Substitutions in a minibinder against an Enterobacterales core-binding domain protein

The target is a core-binding (CB) domain-containing protein from Enterobacterales.

Target sequence: MTFEQLLEEYFFARLLRPDTQSCYCTAVNQFTHWRNVLPAEVTPHMVLEWRHYLLNVRCIKPVSWNHYMRHMRALYNFAIEQGLLEQFINPFQKTSLWESRKKKKTLTRE

Starting binder sequence: QSDFLEDIEDLYDEMIEYLDSDGEFSYYYLIEMLEELSRNLNEEEYEIFEKMADKMIELYKEIKRIKNQ

All structures and binding outcomes here are computer predictions, not measurements.

Problem. Characterise the effect on binding of changing binder Ser21 to Asn and Tyr28 to Gly.

Solution. Favourable: predicted binding improves, and this mutant becomes the current lead. Position 21 has no lasting contact, while Gly28, on helix 2, gives up most of the tyrosine's packing against target Arg17. Binder Asp10 and Ser26 gain hydrogen bonds to target Asn66 and Asp19 respectively, and binder Tyr29 meets target Cys23. Removing the ring may let the binder settle closer.

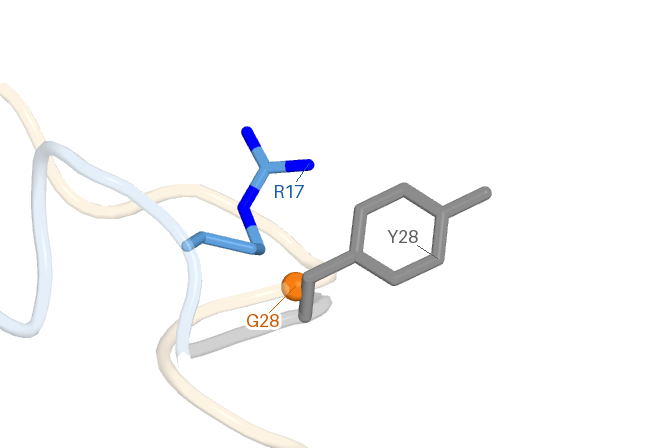
Tyr28 to Gly beside target Arg17, with the old side chain gray, the new residue orange and target residues blue. Dashes in these pictures mark polar contacts in a single prediction; some don't hold up in repeat predictions, and the text doesn't count them.

Problem. Does the mutant with Leu11 to His, Asp13 to Val, Glu32 to Tyr and Leu37 to Phe enhance binding?

Solution. No, it greatly reduces predicted binding, leaving no reliable bound structure. In the current lead, Leu11 and Leu37 rest against target Arg70, while binder Glu32 hydrogen-bonds to the target's Thr20 and Arg17 backbone. Bulky rings may disrupt these contacts.

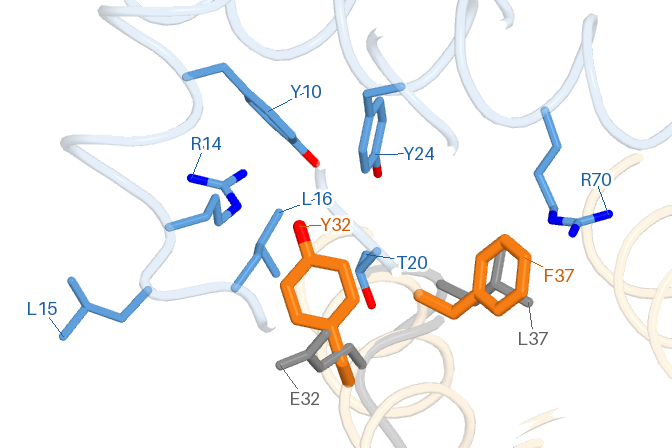
Glu32 to Tyr and Leu37 to Phe, laid onto the current lead's pose, with target Leu16, Thr20 and Arg70.

Problem. Following Asp3 to Gln, Asp20 to Tyr, Glu32 to Asp and Met33 to Gln, how does the binder compare with the current lead?

Solution. It is predicted to bind better, and all four substitutions are kept. Gln33 exchanges methionine's packing against target Tyr24 and His71 for hydrogen bonds to target Arg70 and His71, suggesting that an amide suits this polar site. Binder Gln3 leaves target Gln93 to lie against target Arg73 and Lys94, bonding to the latter's backbone. Binder Asp32 preserves the glutamate's hydrogen bonds, and position 20 stays off the interface.

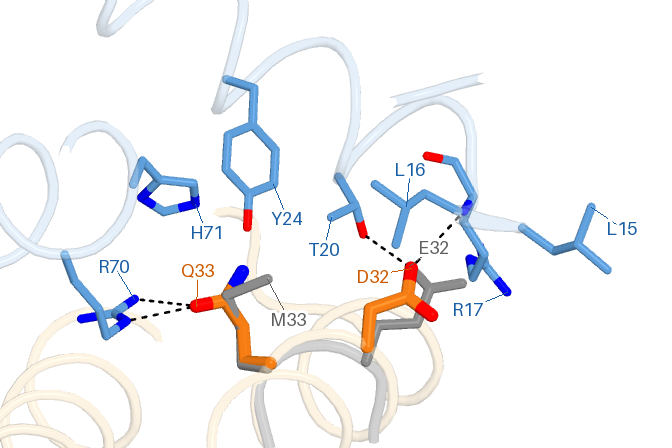
Glu32 to Asp and Met33 to Gln, with target Arg17, Thr20, Tyr24, Arg70 and His71.

Problem. What would you expect if Glu6 to Tyr, Asp10 to Thr, Leu11 to Glu and Gln33 to Lys were applied to the binder?

Solution. Expect much weaker binding, with no dependable placement on the target. The mutant removes the acids facing target Lys94 and puts a positive charge where glutamine bonds to target Arg70. Both lost attraction and new repulsion could contribute.

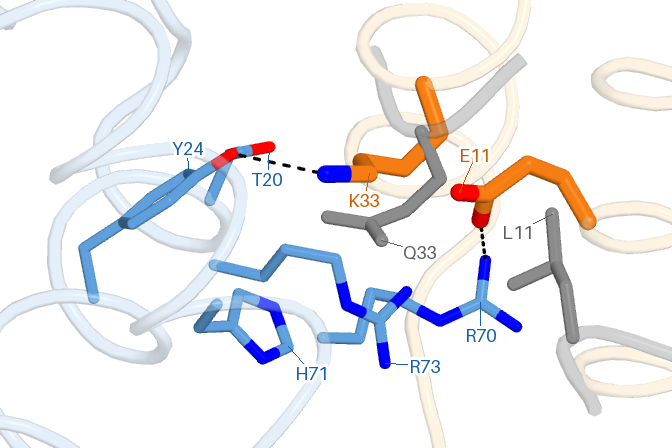
Gln33 to Lys and Leu11 to Glu, with target Arg70, His71 and Arg73.

Problem. Characterise the effect of Glu6 to Leu, Asp10 to Asn, Asp32 to Glu and Glu36 to Arg.

Solution. Unfavourable: predicted binding suffers badly, and the bound arrangement is uncertain. Glutamate at 32 works in earlier leads, so suspicion falls elsewhere. The acids near target Lys94 disappear, and arginine at 36 would turn a salt bridge with target Arg14 into repulsion.

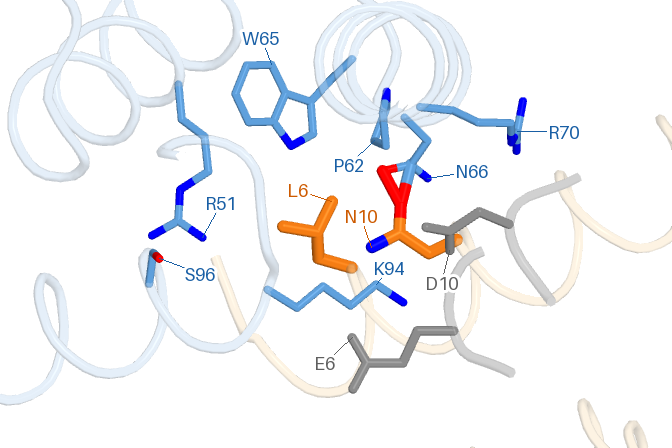
Asp10 to Asn and Glu6 to Leu, with target Asn66, Arg70 and Lys94.

Problem. Does the mutant with Asp10 to Gln, Glu14 to Val, Glu17 to Trp and Asp32 to Arg enhance binding?

Solution. No, modelled binding falls sharply and no convincing complex forms. Along helix 1, the acids at 10, 14 and 17 pair with target Lys94, Arg70 and Lys61 respectively. Neutral replacements cannot make these salt bridges, and arginine at 32 may repel target Arg17.

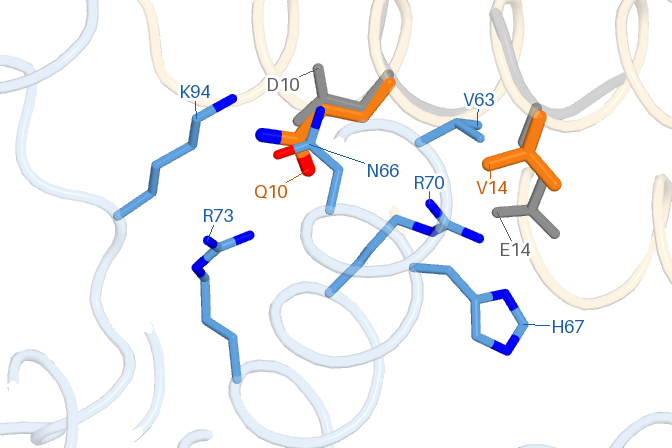
Asp10 to Gln and Glu14 to Val, laid onto the current lead's pose, with target Asn66, His67, Arg70 and Lys94.

Problem. Following Glu9 to Ser, Glu24 to Pro, Glu43 to Ser and Asp54 to Glu, how does the binder compare with the current lead?

Solution. It is predicted to bind better and becomes the current lead. None of these positions holds a target contact before or after, so contacts do not explain the gain. Proline might stiffen the loop preceding helix 2, but its effect is not isolated.

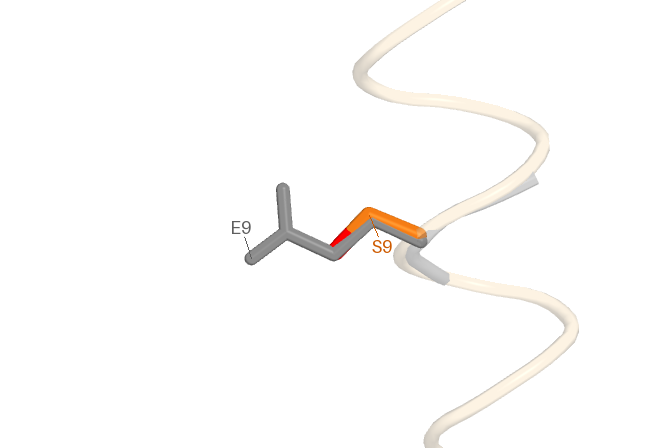
Glu9 to Ser, with no target residue near enough to draw.

Problem. What would you expect from Tyr12 to Arg and Glu58 to Ala?

Solution. Expect roughly unchanged binding, so the current lead stays. These positions, on helices 1 and 3, engage the target in neither form. A new backbone hydrogen bond from binder Gly28 to target Arg17 brings no evident benefit.

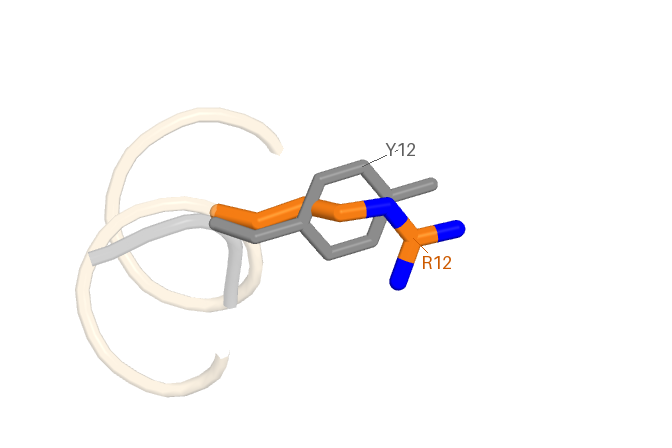
Tyr12 to Arg, with no target residue in drawing range.

Problem. Characterise the effect of Gln3 to Glu, Glu17 to Met, Asp32 to Asn and Gln33 to Thr.

Solution. Unfavourable: computed binding suffers greatly, without a trustworthy pose. All four original residues contact the target. Methionine cannot keep the salt bridge to target Lys61, asparagine removes a charge near target Arg17, and threonine may be too short to reach target Arg70 and His71.

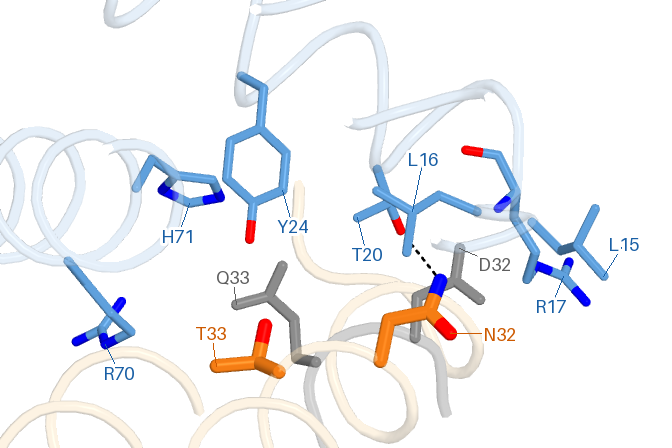
Asp32 to Asn and Gln33 to Thr, with target Arg17, Thr20, Arg70 and His71.

Problem. Does the mutant with Met15 to Leu and Gly23 to Thr enhance binding?

Solution. No, predicted binding is essentially unaltered, and the mutant is set aside. Both positions stay off the interface. Binder Tyr29 gains packing against target His67 while binder Leu11 loses it against target Arg70, apparently with little net effect.

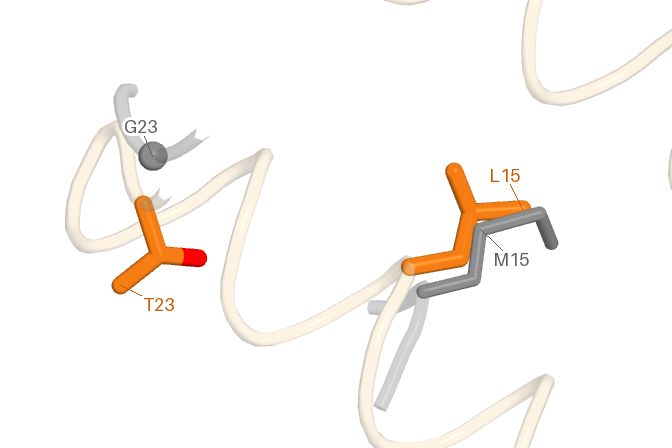
Met15 to Leu and Gly23 to Thr, with no target residue near enough to draw.

Problem. Following Asp10 to Glu, Leu11 to Gln, Gln33 to Arg and Glu36 to Asp, how does the binder compare with the current lead?

Solution. It is predicted to bind far worse and cannot be placed reliably. Arginine at 33 would face a like charge in target Arg70, glutamine's hydrogen-bond partner. Aspartate at 36 retains the charge but may fall short of target Tyr10 and Arg14.

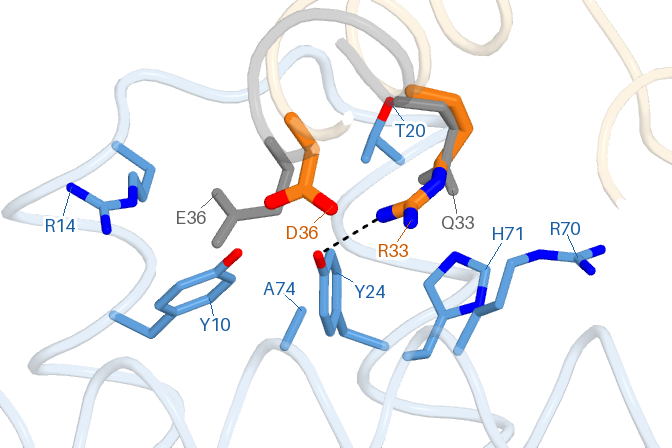
Gln33 to Arg and Glu36 to Asp, with target Tyr10, Arg14, Arg70 and His71.

Problem. What would you expect from Gln3 to Ala, Asp10 to Tyr, Leu37 to Met and Arg39 to Ile?

Solution. Expect much weaker binding. Alanine loses the glutamine's contacts with the target's Arg73 and Lys94 backbone, and isoleucine only grazes target Arg14. Methionine, like leucine, hardly reaches target Arg70. Binder Leu11 and Glu36 also lose packing. The new tyrosine rests against target Asn66 and Lys94, but this apparently cannot compensate.

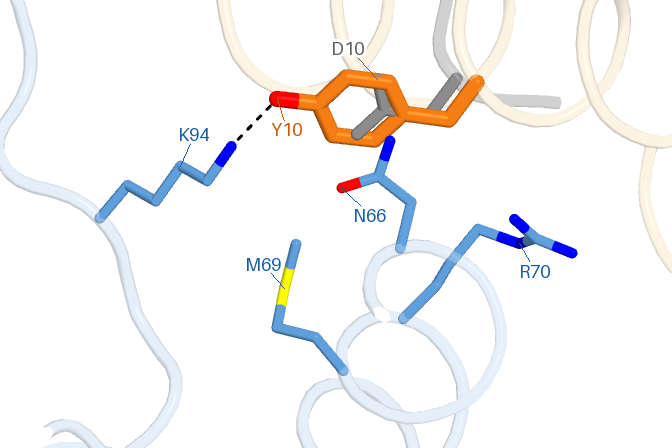
Asp10 to Tyr, with target Asn66, Met69, Arg70 and Lys94.

Problem. Characterise the effect of Asp10 to Ser, Tyr12 to Arg, Gly23 to Thr and Lys51 to Pro.

Solution. Favourable: predicted binding improves, and all four substitutions enter the current lead. Only Ser10 contacts the target, replacing packing against target Asn66 with a hydrogen bond to target Arg70. Binder Asp13 now rests on target Val63, while binder Leu11 loses its packing. The small hydroxyl side chain may help, though no mutant tests it alone.

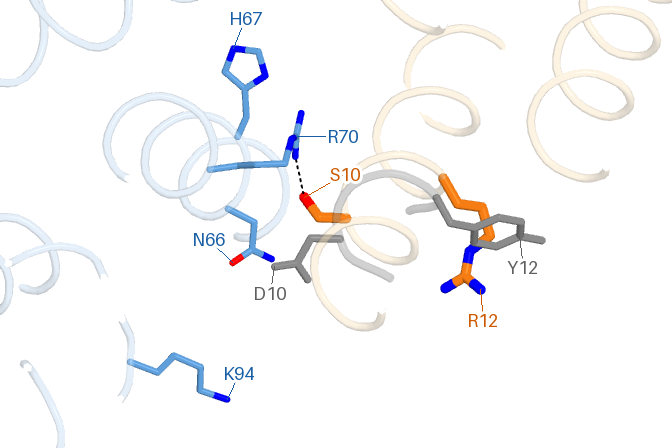
Asp10 to Ser and Tyr12 to Arg, with target Asn66, His67, Arg70 and Lys94.

Problem. Does the mutant with Gln3 to Asp and Leu37 to Glu enhance binding?

Solution. No, it reduces predicted binding. The shorter aspartate merely brushes target Arg73, against which glutamine packs, and position 37 still scarcely reaches target Arg70. Neither acid gains a salt bridge, suggesting that negative charge needs suitable placement to help.

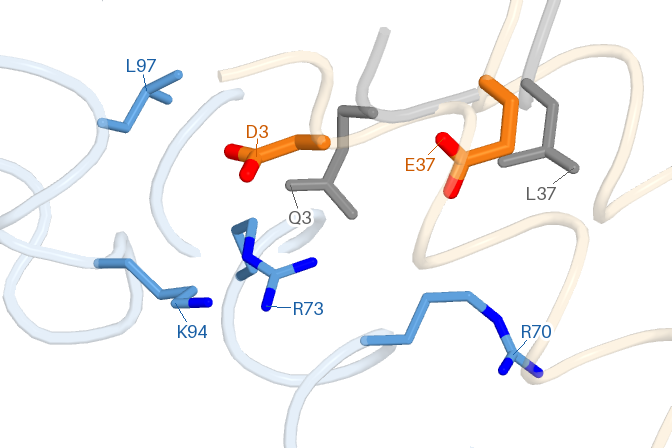
Gln3 to Asp and Leu37 to Glu, with target Arg70, Arg73, Lys94 and Leu97.

Problem. Following Ser10 to Asp, Gln33 to Glu, Ser43 to Glu and Lys64 to Gln, how does the binder compare with the current lead?

Solution. It is predicted to bind comparably and is not kept. Asp10 trades serine's bond to target Arg70 for a hydrogen bond to target Asn66 and a salt bridge with target Lys94. Glutamate at 33 pairs with target Arg70 and still bonds to target His71, while positions 43 and 64 remain off the interface. Packing lost by binder Glu6, Asp13 and Glu36 may offset the gains.

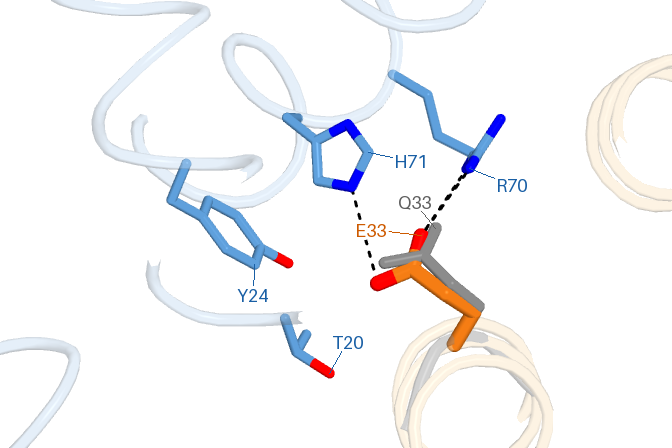
Gln33 to Glu, with target Thr20, Tyr24, Arg70 and His71.

Problem. What would you expect from Gln3 to Asn, Glu6 to Asp, Asp7 to Glu and Glu14 to Asp?

Solution. Expect much weaker binding, although every charge is preserved. Shortening positions 3 and 6 costs the packing against target Arg73 and the salt bridge with target Lys94. Positions 7 and 14 keep their salt bridges, but 7 no longer rests on target Arg70, and binder Tyr29 and Gln33 each switch a hydrogen-bond partner. Side-chain length seems to matter alongside charge.

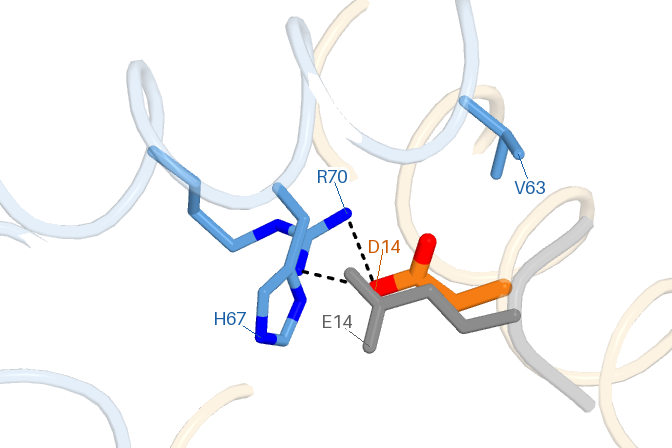
Glu14 to Asp, with target Val63, His67 and Arg70.

Problem. Characterise the effect of Glu17 to Ser, Tyr29 to Phe, Asp32 to Glu and Glu36 to Gln.

Solution. Unfavourable: modelled binding suffers severely. Positions 17, 32 and 36 lose salt bridges with target Lys61, Arg17 and Arg14 respectively. Phenylalanine preserves the ring's packing but lacks the hydroxyl that bonds to target His67 and Arg70. The surviving contacts appear insufficient without these polar links.

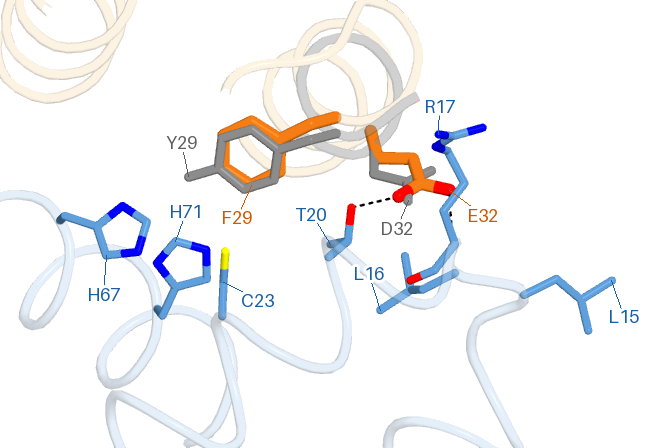
Tyr29 to Phe and Asp32 to Glu, with target Arg17, Thr20, Cys23, His67 and His71.

Problem. Does the mutant with Asp7 to Trp, Ser10 to Trp, Glu14 to Trp and Glu36 to Phe enhance binding?

Solution. No, predicted binding drops steeply, with no credible docking. The original residues make salt bridges or hydrogen bonds with target Arg73, Arg70 and Arg14. Large aromatics remove the complementary charges and probably crowd the surface.

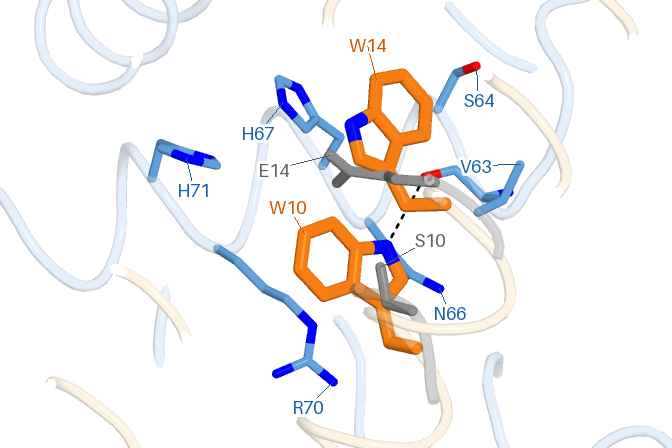
Ser10 to Trp and Glu14 to Trp, with target Val63, Asn66, His67 and Arg70.

The best design overall is the lead formed by Asp10 to Ser, Tyr12 to Arg, Gly23 to Thr and Lys51 to Pro. It also inherits Gln3, Ser9, Tyr20, Asn21, Pro24, Gly28, Asp32, Gln33, Ser43 and Glu54. It is predicted to bind far better than the starting binder, with a confidently modelled interface.

Final binder sequence: QSQFLEDISSLRDEMIEYLYNDTPFSYGYLIDQLEELSRNLNSEEYEIFEPMAEKMIELYKEIKRIKNQ

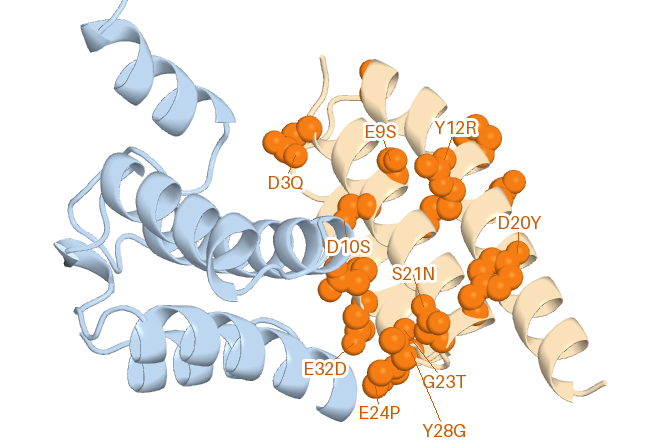
The final complex, with the target pale blue, the binder pale orange and side chains that differ from the start as orange spheres.

The predictions favour acidic and polar side chains of suitable length facing this target's basic surface. On binder helix 1, that means Gln3 and Asp7 against target Arg73, and glutamates at 6, 14 and 17 pairing with target Lys94, Arg70 and Lys61. Position 10 suits a small polar residue, serine or aspartate.

On helix 2, they favour Tyr29, whose ring packs while its hydroxyl reaches target His67 and Arg70, perhaps helped by a small neighbour at 28. Aspartate at 32 serves target Arg17 and Thr20, glutamine or possibly glutamate at 33 serves target Arg70 and His71, and glutamate at 36 serves target Tyr10 and Arg14.

They disfavour positive charges at binder positions 32, 33 and 36, large aromatics replacing polar contacts, and removing or resizing several interface acids at once. Because every mutant combines substitutions, these preferences for individual positions remain inferences.